User: What surface does the binder cover on this gammaproteobacterial ribonuclease P protein component?

Target: MTNTVFPRQVRLLTAGDYRRVFDGADAKAQTKQILILARRNDLGFARLGLIVAKKHAKRAVDRNQIKRIVRESFRHHQTELENFDCVVLSRAGAKDLDKDQLRHMVDQLWTRLRTSHGHRPRSKKSR

Starting minibinder: EDDDLDELFEELKSMPPDEAEKFMEPLAEIIAEESEDGGRSEAKKAIKRFKKKFEKNGPDPKTAKEFIEKLLDFM

Modelled complex:
Amino acid sequence: MTNTVFPRQVRLLTAGDYRRVFDGADAKAQTKQILILARRNDLGFARLGLIVAKKHAKRAVDRNQIKRIVRESFRHHQTELENFDCVVLSRAGAKDLDKDQLRHMVDQLWTRLRTSHGHRPRSKKSR
Amino acid sequence: EDDDLDELFEELKSMPPDEAEKFMEPLAEIIAEESEDGGRSEAKKAIKRFKKKFEKNGPDPKTAKEFIEKLLDFM
């Protein structure tokens, strides 16, 4: 059972939530193991959805470990992610990562996601 | 924890077919685009086959789940 640090409020819950990200992602970051897509929302906080395929981790315990590591990484970076709705998808290489490798990779992917979008704090005007 | 996807796929079961396709098609296009070289053509064929099945029979949660997981095989 997931503890209170990942409440329903910060989860993508519906097909519409996921589709919105798929239809118009504002940012993308990836490795051979993990793809992250993100789209800004109007909620003022970040949300997370996860898709971990059986082929990428056959046993349910292994898929749940991947999800747990990604959720913990997300929680740690949630302020940095501001108002992104994020979908994290496993890729074929995910089964080859141990826990520390996966966590380090996802931590770095959040940073790449932010910089690939090129966020502006105030204005696009010349300053 | 695996039930996150189960909830999504149960919702897809209750959708009209054209709404379910609107969810599946963007995801399938992303997966096809992100596929390894040899897998891109096969992913596109699988997408086309699934869309035909969706149009005929409508979404089935088990079939939709298996289709997404099969598509992810190409990533």

Reply: It covers a hydrophobic patch formed by the target's A15, Y18, F22, L35, L37 and I51, bordered by basic residues such as R19, K55, R71 and R91. All structures and effects on binding here are computed estimates, untested by experiment.

User: What do L72F in binder helix 4 and M75L at the C-terminus do?

Reply: The ranking is about the same, so the parent, the best design so far, stays. F72 adds contact with target I51 and L89, while L75 loses target L35. The changes may offset each other.

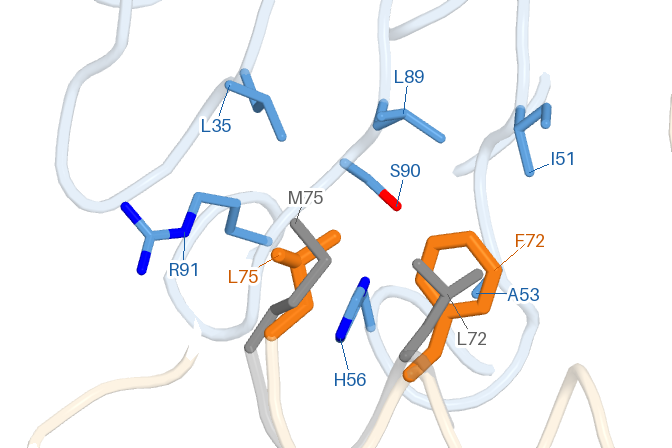
L72F and M75L near target L35, I51 and L89, with old side chains gray, new ones orange and target residues blue. These views use one predicted model apiece and draw its polar contacts as dashes; the text counts only contacts that most of the models share.

User: And E11D in helix 1 with E69Q in helix 4?

Reply: They are computed to be neutral, and neither is kept. D11 retains the hydrogen bond to the target's A15 backbone but loses packing against T14 and A15. Q69 gives up only a glancing touch of target K54.

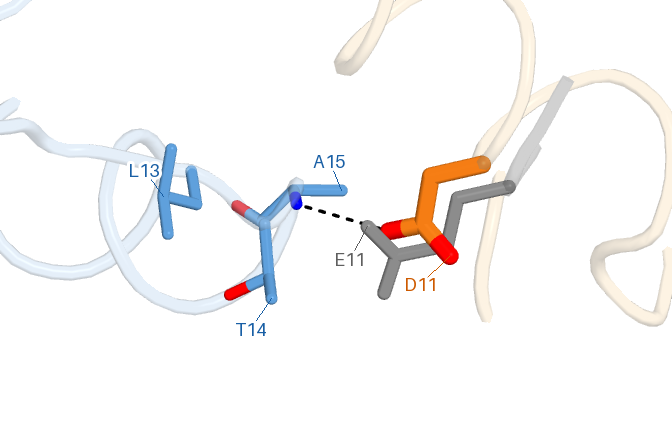
E11D beside target L13, T14 and A15.

User: How about E1D at the N-terminus with I30F in helix 2?

Reply: This variant ranks worse and is dropped. In the parent, E1 forms salt bridges with target R68 and R71, and I30 rests against target F22 and L37. The variant has no reliable placement, and either substitution could be responsible.

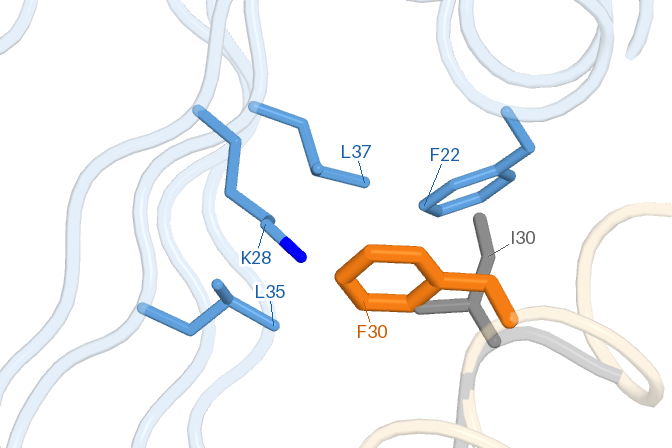
I30F among target F22, L35 and L37.

User: What about E11S?

Reply: It ranks better and becomes the parent. Serine keeps the target's T14 contact and A15 backbone hydrogen bond, and binder L12 now reaches A15. A small, uncharged side chain may let the helix settle more comfortably.

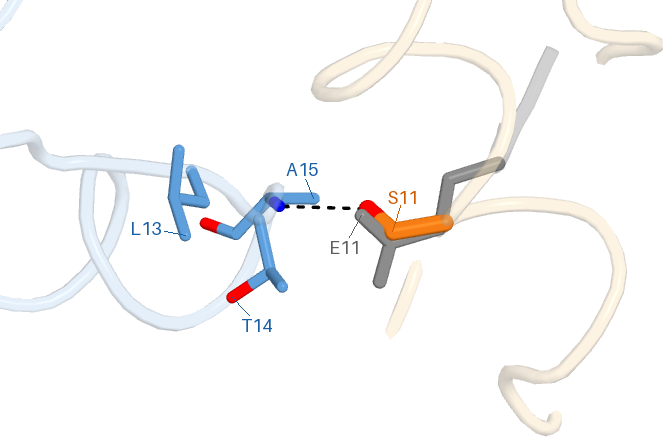
E11S beside target T14 and A15.

User: And L27W in helix 2?

Reply: It is computed to be strongly unfavorable and is discarded. Leucine lies against target F22, whereas the tryptophan variant cannot be placed confidently. The large ring probably does not fit.

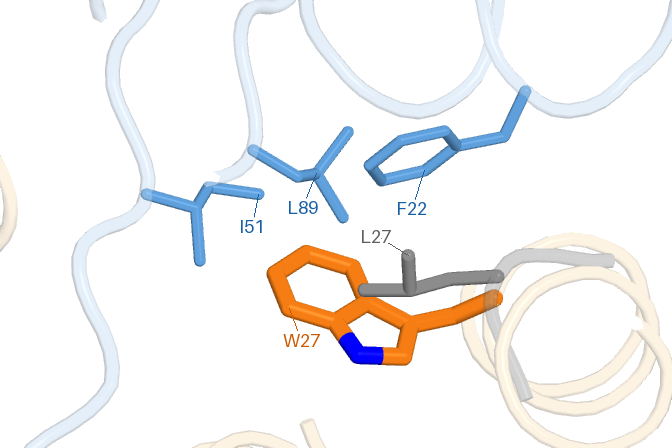
L27W near target F22, I51 and L89.

User: What does E7R do in helix 1?

Reply: The ranking hardly moves, and the parent stands. Arginine loses glutamate's salt bridge to target R8 and its contact with L13, which suggests that both are dispensable.

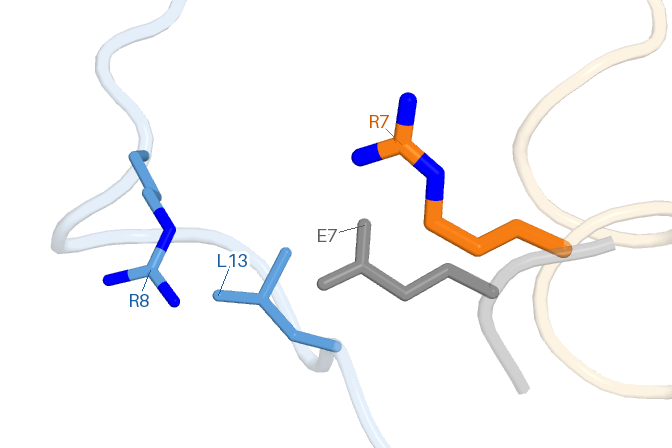
E7R near target R8 and L13.

User: How do E19I in helix 2 and E36R in a loop fare?

Reply: They rank far worse and are dropped. The parent's E19 pairs with target R19, and its E36 grazes target R91. No dependable pose emerges for the variant. Losing acids and adding arginine may suit this basic surface poorly, though the substitutions are not separated.

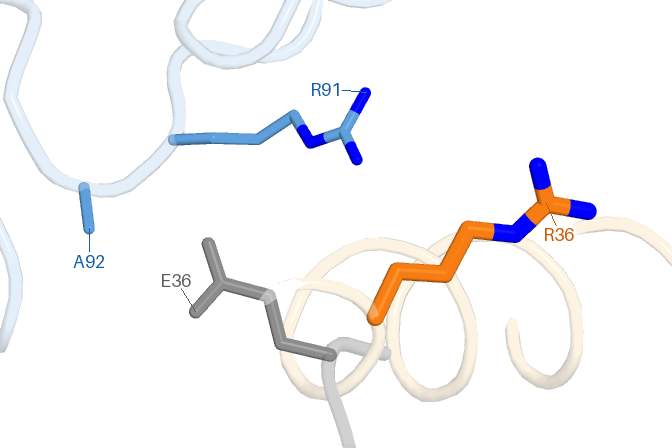
E36R near target R91 and A92.

User: And D3E near the N-terminus with L8R in helix 1?

Reply: The pair is computed to be highly unfavorable and is rejected. Binder D3 has no persistent contact, while L8 sits against target A15 and Y18. A charge in that hydrophobic spot is the likelier problem, but the variant's pose is too uncertain to tell.

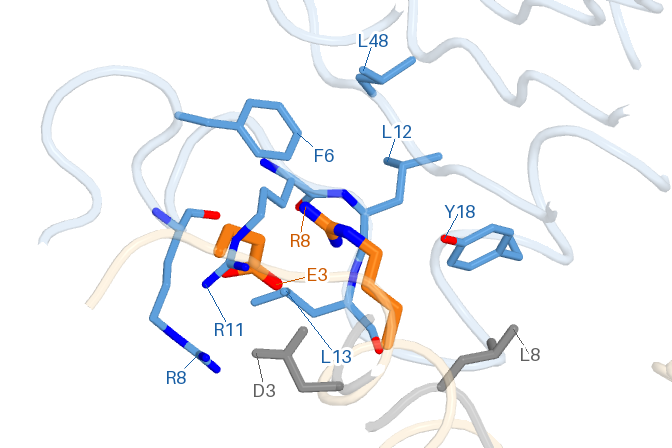
L8R and D3E laid onto the parent's pose, near target R8, L13 and Y18.

User: What about F23Y in helix 2?

Reply: It ranks worse, so phenylalanine stays. That ring nestles among target A15, R19 and F22. With tyrosine the placement becomes unreliable, perhaps because the hydroxyl lacks room or a partner.

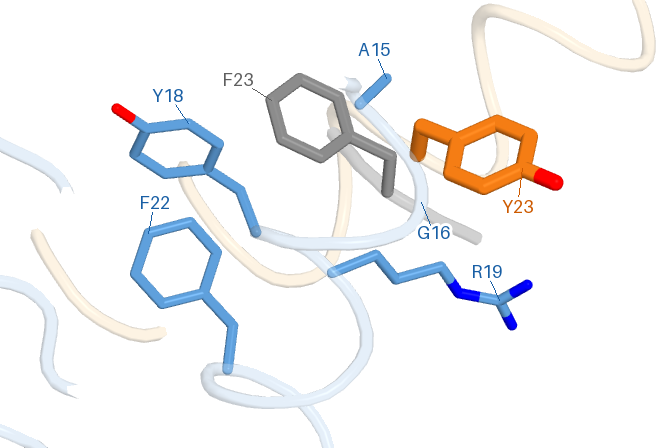
F23Y among target A15, R19 and F22.

User: And E1D together with E7M?

Reply: This combination is computed to be unfavorable and is set aside. D1 hydrogen-bonds to target N64 but loses K67 and the R71 salt bridge. M7 loses the target R8 bridge and only brushes L13. Since E7R is tolerated, the shorter acid at position 1 is the likelier cause.

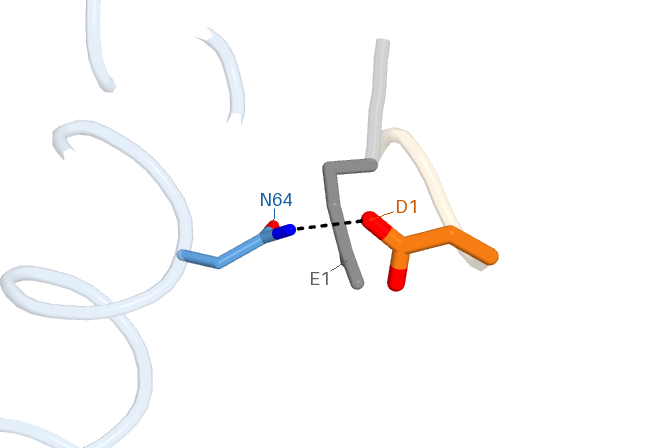
E1D near target N64, with the parent laid onto the variant's pose.

User: What happens with P26S in helix 2 plus L72F?

Reply: The variant ranks far better and is the new parent. S26 stays against target F22 and adds a hydrogen bond to D23. F72 extends to target I51 and K55, and binder M75 gains a backbone hydrogen bond with target A92. Replacing proline may also steady the helix. L72F brings no gain alongside M75L, so neither substitution can take sole credit.

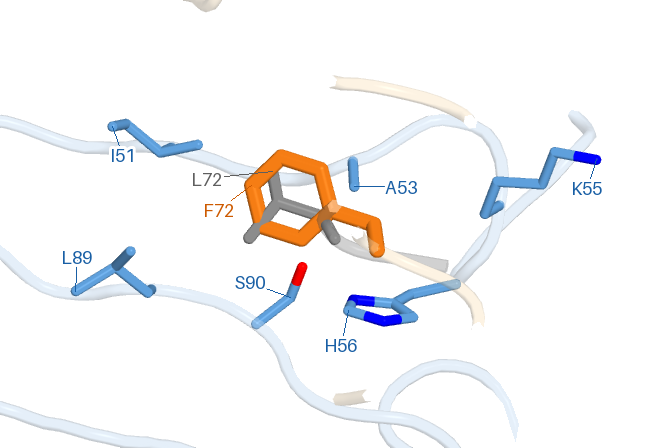
L72F among target I51, A53, K55 and H56.

User: How about D6A in helix 1 with E36N?

Reply: They rank level with the parent and are not kept. A6 loses a salt bridge to target K54, and N36 trades one with target R91 for a hydrogen bond. Neither bridge appears essential.

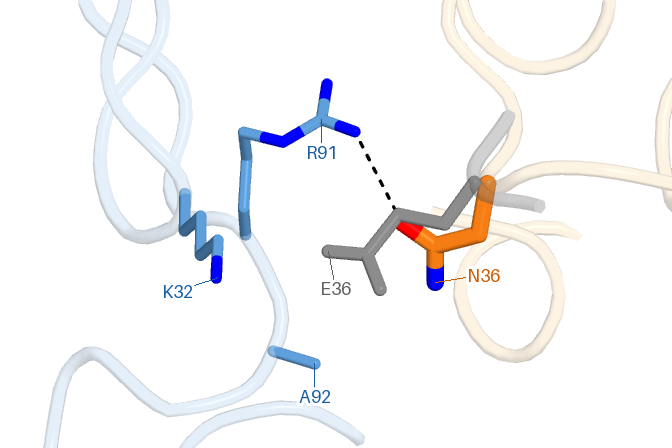
E36N near target K32, R91 and A92.

User: And E36Y?

Reply: It is computed to make little difference, so the parent stays. Tyrosine merely skims target R91, again suggesting that this salt bridge contributes little.

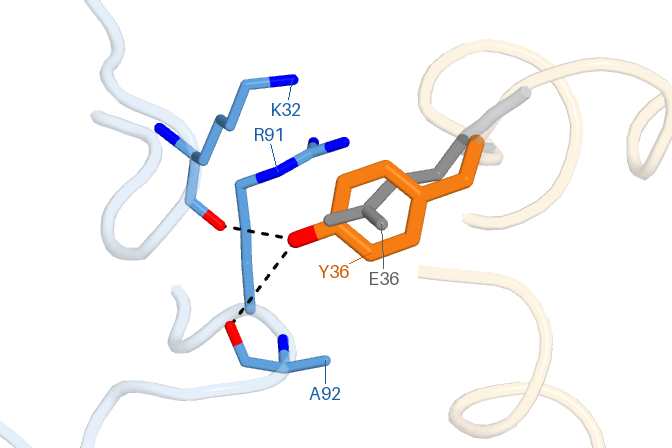
E36Y near target K32, R91 and A92.

User: What does L27H do?

Reply: It ranks far worse and is discarded. Histidine replaces the leucine against target F22, and no trustworthy pose results. Taken with tryptophan, this suggests that the site prefers an aliphatic side chain to a bulky or polar ring.

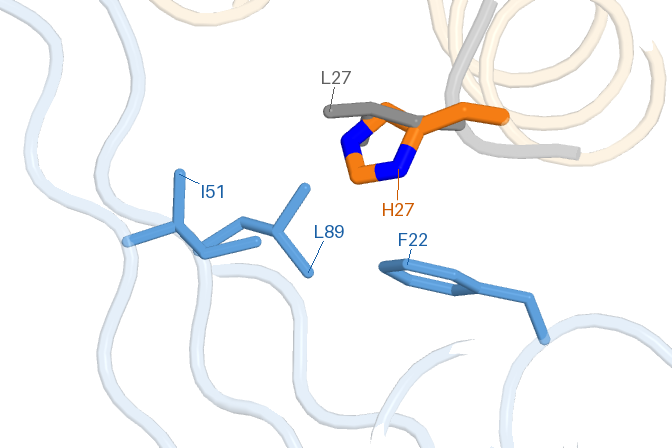
L27H near target F22, I51 and L89.

User: And E69L with M75Q?

Reply: They are computed to be very unfavorable, and both are dropped. L69 loses the hydrogen bond to the target's K54 backbone. Residue 75 leaves target L35, L89, R91 and A92, instead hydrogen-bonding through its backbone to K55 and H56. Polar glutamine probably suits methionine's hydrophobic site poorly, though E69L may contribute.

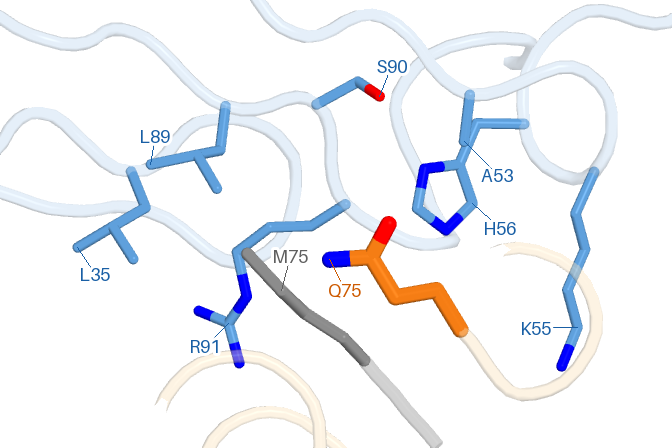
M75Q with target L35, K55, H56, L89 and R91.

User: What about L8M?

Reply: It ranks better and is carried forward. In this parent, leucine contacts only target Y18, whereas methionine also reaches A15 and I51. Its flexible, nonpolar chain seems to fill the space more fully.

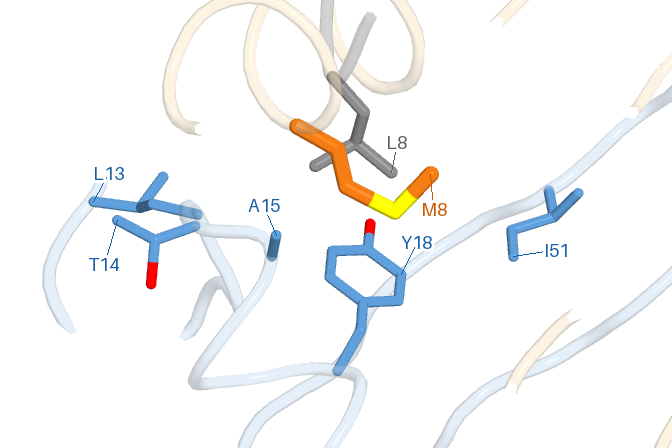
L8M among target A15, Y18 and I51.

User: How do D4E in helix 1 and M15S in the following loop fare?

Reply: The pair is computed to be favorable and makes the new parent. The longer E4 keeps the target R71 salt bridge, adds one to K67 and lies against L50. S15 gives up target A15, which binder L12 now touches, while M8 shifts from target I51 toward T14. Glutamate's reach plausibly helps, but its effect is not isolated.

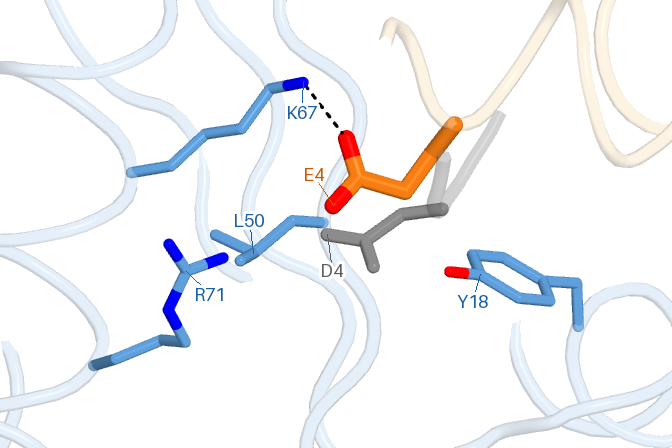
D4E near target L50, K67 and R71.

User: And K65R in helix 4?

Reply: It ranks worse and is not adopted. Lysine has no lasting target contact here, while arginine brings its positive charge close to target K54. Repulsion may outweigh a new hydrogen bond from binder E69 to the target's K55 backbone.

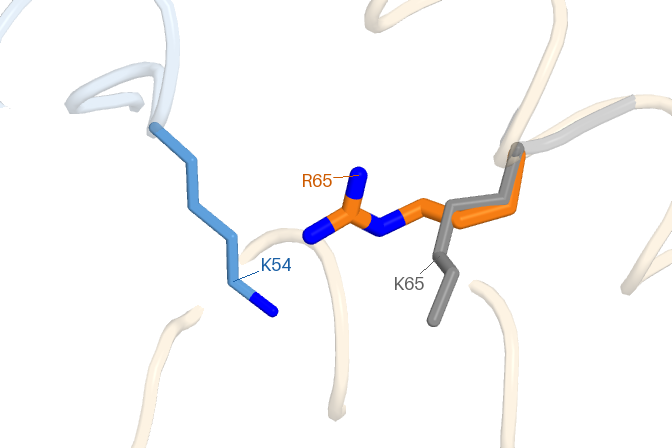
K65R near target K54.

User: What about I30F with D73S in helix 4?

Reply: This variant ranks far worse and is dropped. F30 adds target L35 and L89 to its contacts, while S73 loses the salt bridge to target K55 and gains a backbone hydrogen bond to H56. Binder F23 also loses target Y18. Crowding or the lost charge could be responsible, as I30F never appears alone.

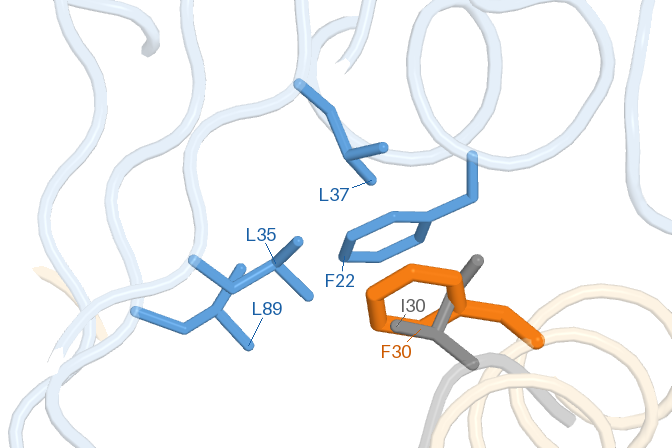
I30F among target F22, L35, L37 and L89.

User: Which design is best overall?

Reply: The one carrying D4E, L8M, E11S, M15S, P26S and L72F. It ranks far better than the start, with a confidently predicted interface.

Final sequence: EDDELDEMFESLKSSPPDEAEKFMESLAEIIAEESEDGGRSEAKKAIKRFKKKFEKNGPDPKTAKEFIEKLFDFM

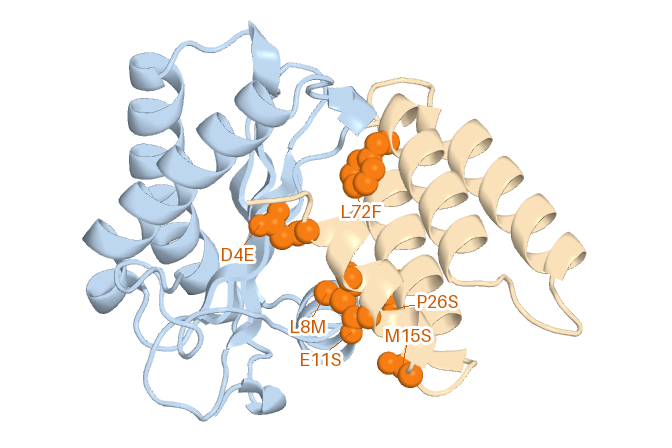
The final complex, with the target pale blue, the binder pale orange and changed side chains as orange spheres.

User: What does this target want from a binder?

Reply: The predictions favor a closely fitted hydrophobic center: binder M8 against target A15 and Y18, and F23, L27 and I30 around target F22. Binder F72 covers target I51 and A53, and M75 covers L35 and L89. Serines suit binder positions 11 and 26, the latter hydrogen-bonding to target R19 and D23.

At the rim, the favored design offers acids to basic residues: binder E4 to target K67 and R71, E34 to K28, and D73 to K55. Binder positions 6, 7 and 36 appear more forgiving.

The predictions argue against tryptophan or histidine at binder position 27, tyrosine at 23 and arginine at 65. On evidence from paired substitutions only, they also discourage aspartate at 1, arginine at 8, phenylalanine at 30 and glutamine at 75.